Designing a minibinder against a Corynebacterium DUF4192 family protein

The starting design is a 90-residue helical minibinder. Its target is a DUF4192 family protein from Corynebacterium, possibly a single domain of it. Every structure and binding outcome described here is a computational prediction, with no measurement behind it.

Target sequence: MATTIISNRENYLDRIARREFAPSKSNQIALSVLAESVEHPLIRDLYFDRTPNEYEQRAWINVADLAESNYATANAWCLAAFHSTNEQDITYCTHKALEADPTHKLAGQFLDAINLGLADRFQQAAAKGGHKAREIHESKTELLTIER

Starting design: MLDEESVRKDLELAKKRLEKAKKAKNFEEMRSAALTFVRASLPVAKQASPELRAEFDELFIDGNSDLFLQVSRDDDEDWRTGKGGARGRR

Backbone model:
Amino acid sequence: MATTIISNRENYLDRIARREFAPSKSNQIALSVLAESVEHPLIRDLYFDRTPNEYEQRAWINVADLAESNYATANAWCLAAFHSTNEQDITYCTHKALEADPTHKLAGQFLDAINLGLADRFQQAAAKGGHKAREIHESKTELLTIER
Amino acid sequence: MLDEESVRKDLELAKKRLEKAKKAKNFEEMRSAALTFVRASLPVAKQASPELRAEFDELFIDGNSDLFLQVSRDDDEDWRTGKGGARGRR
Repeated sequence: MATTIISNRENYLDRIARREFAPSKSNQIALSVLAESVEHPLIRDLYFDRTPNEYEQRAWINVADLAESNYATANAWCLAAFHSTNEQDITYCTHKALEADPTHKLAGQFLDAINLGLADRFQQAAAKGGHKAREIHESKTELLTIER
Repeated sequence: MLDEESVRKDLELAKKRLEKAKKAKNFEEMRSAALTFVRASLPVAKQASPELRAEFDELFIDGNSDLFLQVSRDDDEDWRTGKGGARGRR
């Protein structure tokens, strides 16, 4: 069940990355689904197991506008920072995350890296963390399958 | 003058400190250990050989990927226990 839900949301992101989405009501539905999903930190982590993409960055900025909590808003801004292709955009998105949620730990990690001049290294760390999170998720799914 | 052997010892100490903090599952300790080491070592590492810079980068990336996961586990615990209100819910 969780794997199917994640696959559907990643399908939205793949279509965005290929520029298959345009402003529309169905585009807003996809963005709203993503906004709900980033309330969950373990699901949010799987979205980092991707290659930075400028169209996904724009999508996550739009998701931040639709998110219903300060935590989810900050998560969306962190994903926008991850997908940013220059240090100015990384810095802007990170500050927007902290404006939404000043206690947001992941945004704090981004800010620490920015202040050290290592923002690009932290993007690599987040991608590696997302990949590790997917391995953990797949291991849990496989274990549940074995038990039944 | 850059003392690469001293920098290599600092990097190994930082790795051990990060691993110790990771085992304790303490986000603030992991963050503090990583930041304190990097701030002390980064000016020296900027003058280092490409090999030493690569070792520094690897430690930073690997350590912060583990910190990334610990942040998520802590946030998930807060979410599951209903303490997410401290996260500024609307």

The binder's third helix supplies most of the interface. Its Phe60 and Ile61 lie near target Arg121, its Phe68 sits among target Asp45, Phe48, Leu106, Ala126 and Gly129, and its Ser72 hydrogen-bonds to target Arg44 and Asp45. From the second helix, binder Arg31 and Leu35 meet target Asp112. Each step makes swaps in the incumbent, the best design so far, and is judged against it.

Step 1, R39Y+L67I+R87F, ranks better and becomes the incumbent. Binder Tyr39 rests against target Leu116, which the arginine only grazed, and Ile67 keeps the leucine's contact with target Gln109. In the binder's tail, Phe87 gives up a salt bridge to target Asp101 and contact with target Tyr71, but removes a positive charge near target Lys105. Better nonpolar contact and less repulsion may both contribute.

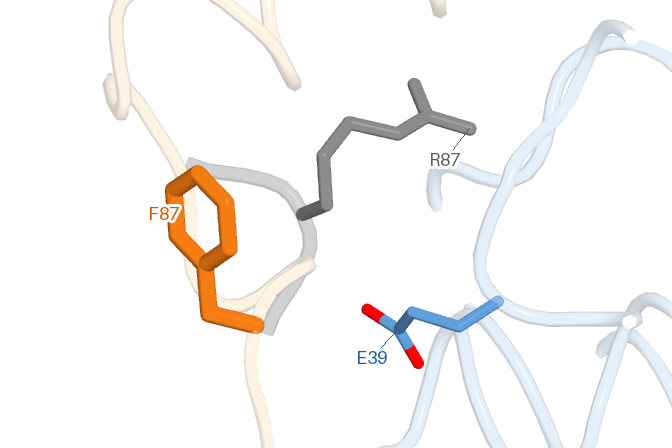
R87F near target Glu39, with the old binder overlaid on the new pose, the old side chain gray, the new one orange and the target blue. Here and below, any dashes link polar atoms that lie close in one sampled model; a bond that most other predictions lack is treated as absent in the text.

Step 2, D62E+S72Y+F87Q, scores far below the incumbent. Binder Glu62 preserves the salt bridges to target Lys128 and Lys132, while Gln87 finds no lasting partner. Tyr72 loses the serine's hydrogen bonds to target Arg44 and Asp45, and the binder moves. The ring may be too large for the serine's place.

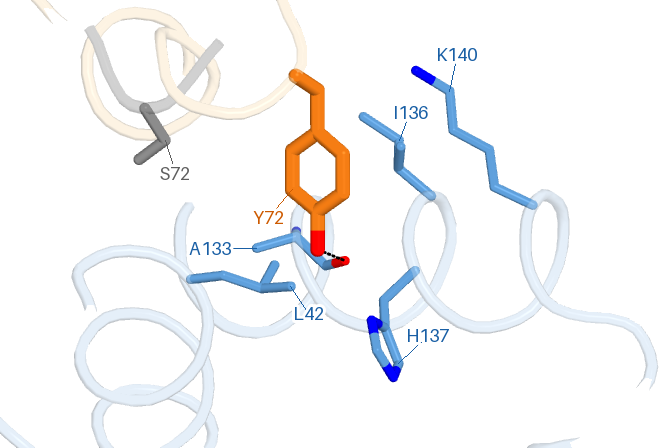
S72Y with target Leu42, Ala133, Ile136, His137 and Lys140, the old binder overlaid on the new pose.

In step 3, I61D+I67L+W79N, predicted affinity is much lower. Binder Asp61 pairs with target Arg121, but the isoleucine's broader contact with target Arg121, Gln124 and Ala125 is gone. Asn79 no longer covers target His40 as the tryptophan did, and Leu67 still meets target Gln109. The new salt bridge seems poor compensation for the lost hydrophobic surface.

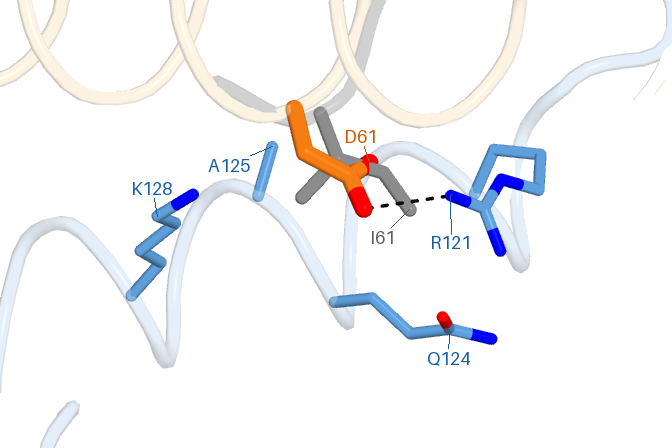
I61D with target Arg121, Gln124, Ala125 and Lys128.

Step 4, S65W+D76W, ranks far worse. The binder cannot be placed reliably, so there are no new contacts to read. Its Ser65 lay against target Ala125 and Lys128, and its Asp76 against target Leu42. Crowding by either tryptophan is a plausible cause.

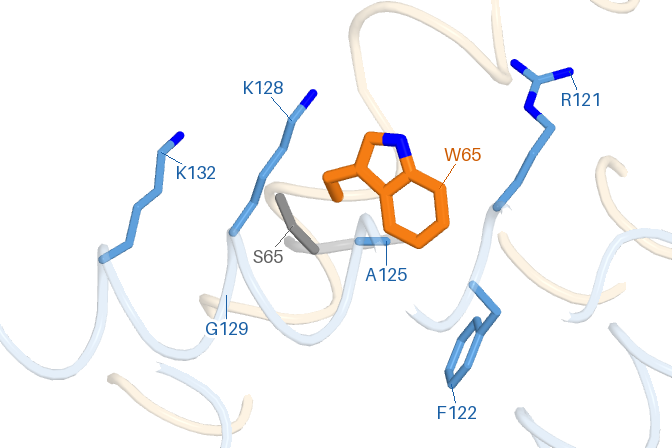
S65W with target Arg121, Phe122, Ala125, Lys128, Gly129 and Lys132.

Step 5, N64T+S65E+V71T, also falls far below the incumbent. Binder Thr64 touches target Phe122 and Ala125. Glu65 forms a salt bridge with target Lys128 but lacks the serine's contacts with target Ala125 and Lys132. Thr71 hydrogen-bonds to target Gln109 while losing the valine's contact with target Leu106. The added polarity may be costly in this closely packed stretch.

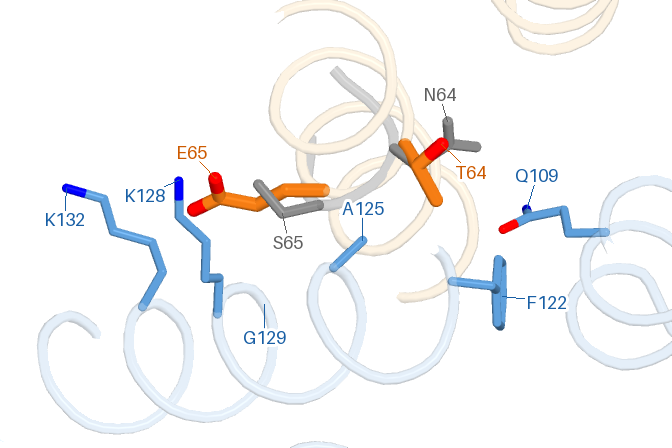
S65E and N64T with target Gln109, Phe122, Ala125, Lys128, Gly129 and Lys132.

With L35K+S72D in step 6, predicted affinity is much lower. Binder Lys35 adds a salt bridge to target Asp112, and Asp72 makes one to target Arg44. However, the serine's bond to target Asp45 disappears, the binder repositions, and its Asp75 leaves target Pro41 and Tyr71. An aspartate at 72 may be repelled by target Asp45.

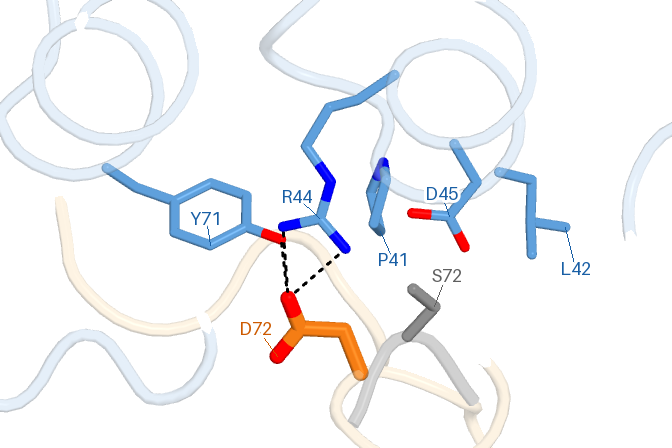
S72D with target Pro41, Leu42, Arg44, Asp45 and Tyr71.

Step 7, K9R+N64Q+S65T, scores above the incumbent and replaces it. Binder Gln64, longer than the asparagine, hydrogen-bonds to target Gln109 while staying against target Phe122. Thr65 donates a hydrogen bond to the backbone of target Ala125, and Arg9 is off the interface. These bonds probably help, though no swap is tested alone. The salt bridges from binder Asp62 and Asp66 to target Lys132 vanish both here and in step 5, so they appear dispensable.

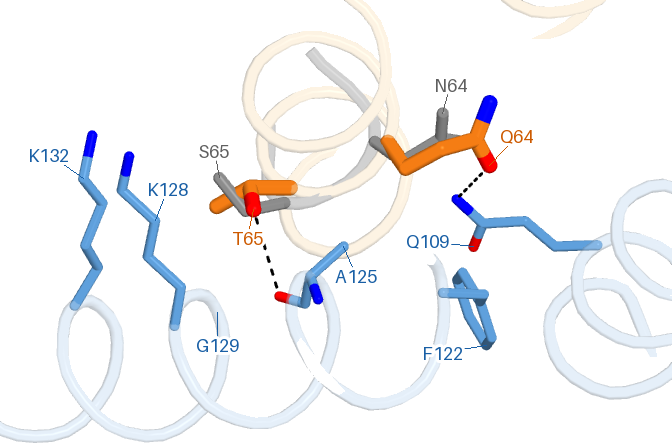
S65T and N64Q with target Gln109, Phe122, Ala125, Lys128, Gly129 and Lys132.

Step 8, F27N+S72R, ranks far worse. Binder Asn27 lacks the phenylalanine's contact with target Lys105, and binder Arg31 and Leu35 come away from target Asp112. Arg72 stretches to a salt bridge with target Glu142 but gives up the hydrogen bonds to target Arg44 and Asp45. Either the loosened second helix or the missing serine could be responsible.

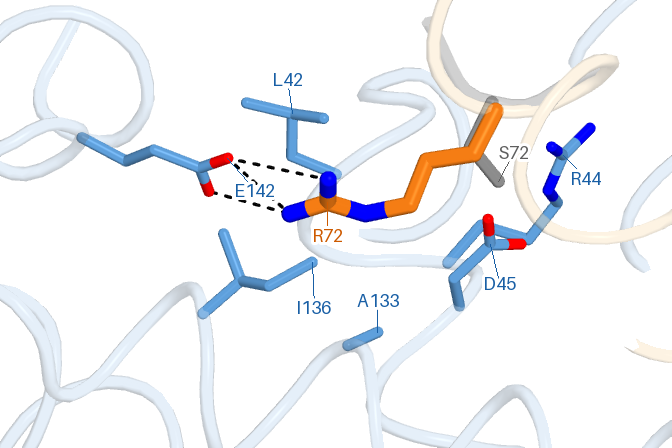
S72R with target Leu42, Arg44, Asp45, Ala133, Ile136 and Glu142.

Step 9, R31A+L35A, scores far below the incumbent. Binder Arg31 formed a salt bridge with target Asp112 and Leu35 leaned against that same residue, whereas neither alanine reaches the target. This suggests that the second helix provides real support, although the two swaps cannot be weighed separately.

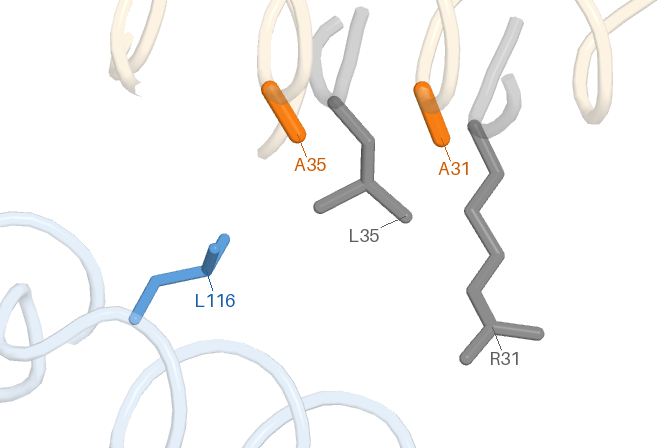
L35A and R31A near target Leu116, the old binder overlaid on the new pose.

For step 10, F56Y+F68R+G85A, predicted affinity is much lower. Binder positions 56 and 85 have little target contact before or after. Arg68 occupies the phenylalanine's pocket, forming a salt bridge with target Asp45 and backbone hydrogen bonds, but loses target Leu106. Burying a charge in this largely nonpolar pocket probably costs more than those bonds return.

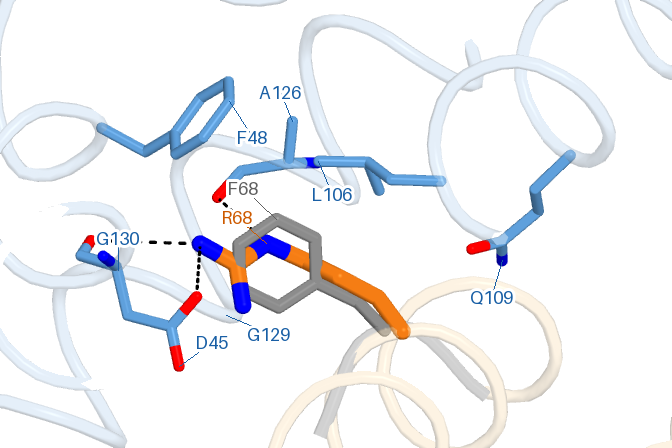
F68R with target Asp45, Phe48, Leu106, Gln109, Ala126, Gly129 and Gly130.

Step 11, W79F+R90N, ranks about level, and the incumbent stays. Binder Phe79 covers target His40 and Pro41 just as the tryptophan does, so a smaller aromatic ring seems sufficient. Neither residue at binder position 90 has a persistent target contact in these models.

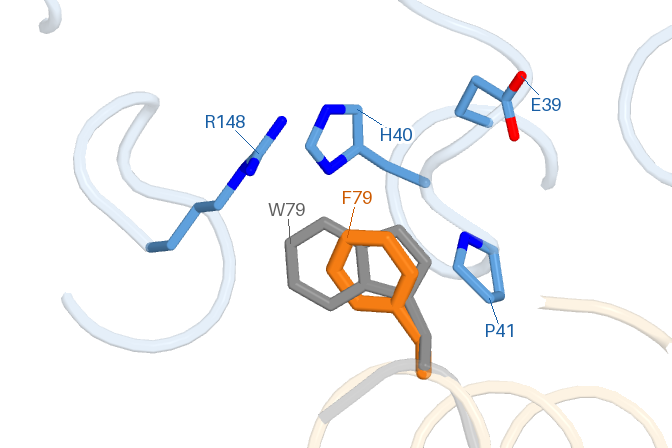
W79F with target Glu39, His40, Pro41 and Arg148.

Step 12, A40S+G88Q, has higher predicted affinity and is carried forward. Binder Ser40 stays clear of the target, and Gln88 only brushes target Glu68, Ser69 and Asn70, so their own contacts explain little. Elsewhere, binder Thr65 gains contact with target Lys132, Asp75 with target Lys105, and Asp76 with target Pro41. Replacing a flexible glycine may help settle the tail, which in this design runs along the target's loop.

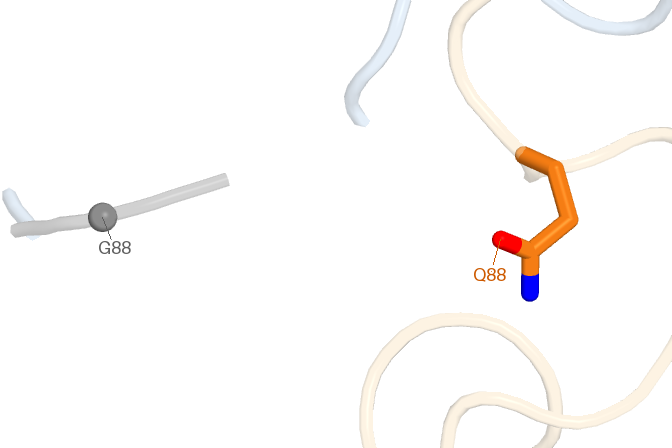
G88Q, with the old binder overlaid on the new pose and no target residue near enough to draw.

Step 13, L35V+F56V+F68K, ranks worse. Binder Val35 hardly reaches target Asp112, and Val56 loses a faint contact with target Leu118. Lys68 pairs with target Asp45 and touches target Phe48, Leu106 and Ala126, but no longer Gly129. A flexible, charged chain is probably a poor substitute for the flat ring, and the shorter side chains may add to the loss.

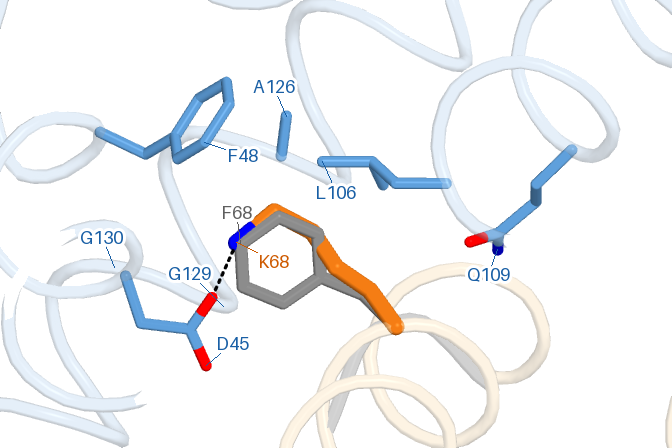
F68K with target Asp45, Phe48, Leu106, Gln109, Ala126, Gly129 and Gly130.

Step 14, Y39N+T65M+L69R, leaves predicted affinity essentially unchanged and is not kept. Binder Asn39 only skims target Leu116. Met65 trades the backbone hydrogen bond to target Ala125 for contact with target Gly129, and Arg69 retains target Lys132 but not Gly129 or Ala133. These positions seem to have some latitude, unless gains and losses cancel.

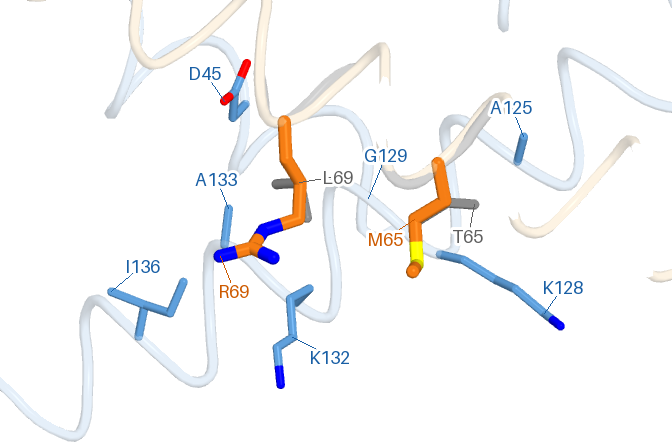
L69R and T65M with target Asp45, Ala125, Lys128, Gly129, Lys132, Ala133 and Ile136.

Step 15, F60E+R90W, scores far below the incumbent. Binder Glu60 makes only glancing contact with target Leu118 and Arg121, where the phenylalanine sat firmly. Arg90, which in this incumbent hydrogen-bonds to target Ala67, Glu68, Asn70 and Thr73, gives way to a tryptophan with no stable contact. Both a hydrophobic patch and a tail attachment are lost, and either could matter.

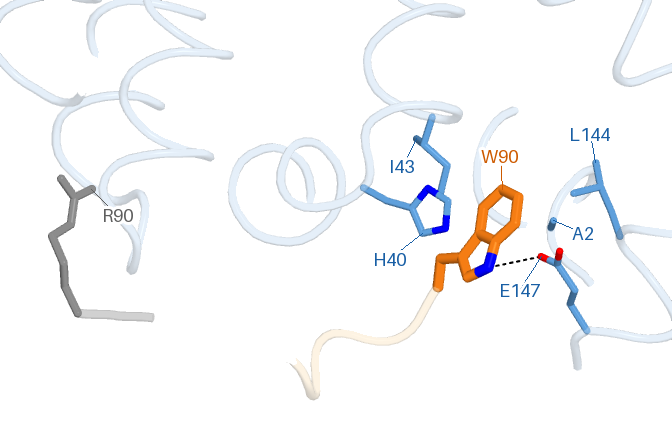
R90W with target Ala2, His40, Ile43, Leu144 and Glu147, the old binder overlaid on the new pose.

In step 16, F68Y+R80T, predicted affinity is lower. Binder Tyr68 keeps the ring's pocket contacts, adds target Gly130 and hydrogen-bonds to target Asp45. Thr80 loses only a slight touch on target Ile146. These contacts do not readily explain the result, though burying the hydroxyl may carry a cost.

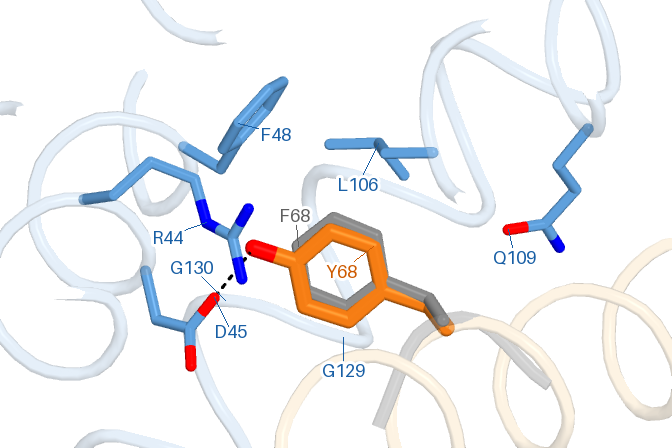
F68Y with target Arg44, Asp45, Phe48, Leu106, Gln109, Gly129 and Gly130.

Step 17, L35Y+I61Y+F68L, ranks worse. Binder Tyr35 extends to target Leu116 and Tyr61 adds a hydrogen bond to target Gln124, both keeping the old contacts. Leu68 meets target Leu106 and Ala126 but falls short of Asp45, Phe48 and Gly129. An underfilled pocket is a likely explanation, suggesting that hydrophobicity alone is insufficient there.

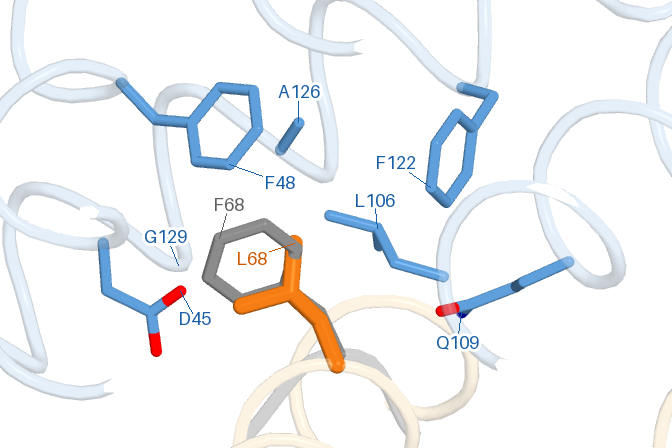
F68L with target Asp45, Phe48, Leu106, Gln109, Phe122, Ala126 and Gly129.

Step 18, L35A+D57P+A86G, scores far below the incumbent. Binder Ala35 leaves target Asp112, and Gly86 keeps a backbone hydrogen bond with target Tyr71 but drops the one with Asn70. Pro57 removes the salt bridge to target Arg121, and binder Phe60 loses that residue too. Proline may also distort the third helix.

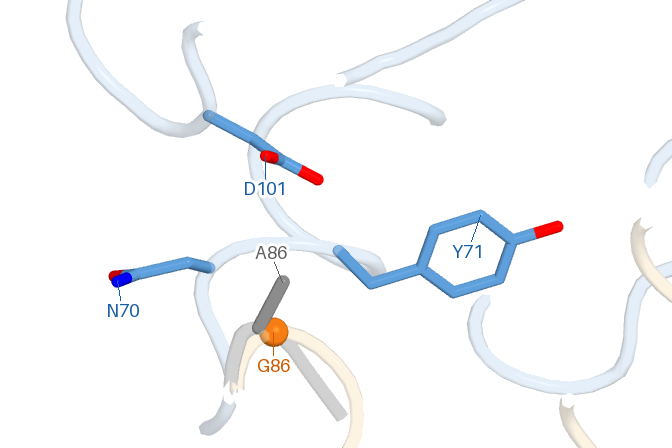
A86G with target Asn70, Tyr71 and Asp101.

The best design overall comes from step 12 and carries K9R+R39Y+A40S+N64Q+S65T+L67I+R87F+G88Q. It ranks far better than the start, and its interface is predicted with confidence.

Final design: MLDEESVRRDLELAKKRLEKAKKAKNFEEMRSAALTFVYSSLPVAKQASPELRAEFDELFIDGQTDIFLQVSRDDDEDWRTGKGGAFQRR

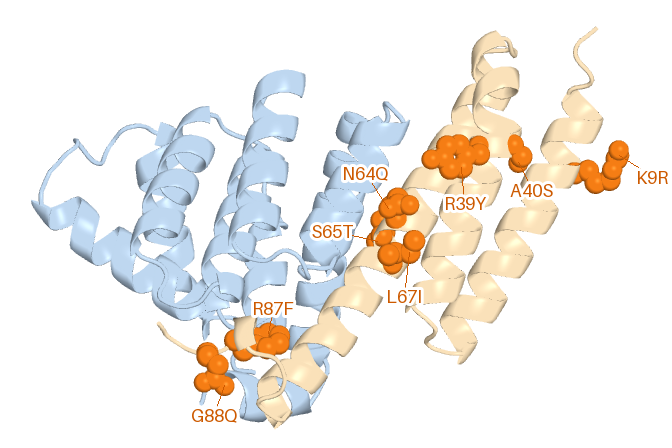
The whole final complex, with the target pale blue, the binder pale orange and side chains that differ from the start as orange spheres.

Because the swaps came in groups, the preferences at individual positions remain inferences. At the centre, the predictions favor phenylalanine at binder position 68, filling the pocket lined by target Phe48, Leu106, Ala126 and Gly129, and a small, neutral serine at 72, bonding to target Arg44 and Asp45. Every design that replaces either ranks worse.

Around them, the predictions favor hydrophobic side chains at binder 60 and 61, an aspartate at 57 facing target Arg121, and Arg31 with Leu35 over target Asp112. Binder Gln64 suits target Gln109, position 65 accepts threonine or methionine, and either tryptophan or phenylalanine at 79 covers target His40 and Pro41. In the best model, the binder's tail also holds the target loop around Glu68 through Ala86, Arg89 and Arg90.

The changes to avoid, by these predictions, are bulk or charge at binder 72, shortened side chains on the second helix's contact face, proline within the third helix, and the exchange of close nonpolar contact for a salt bridge. New charge pairs repeatedly appear in designs with lower predicted affinity, so preserving a snug fit looks like the better guide.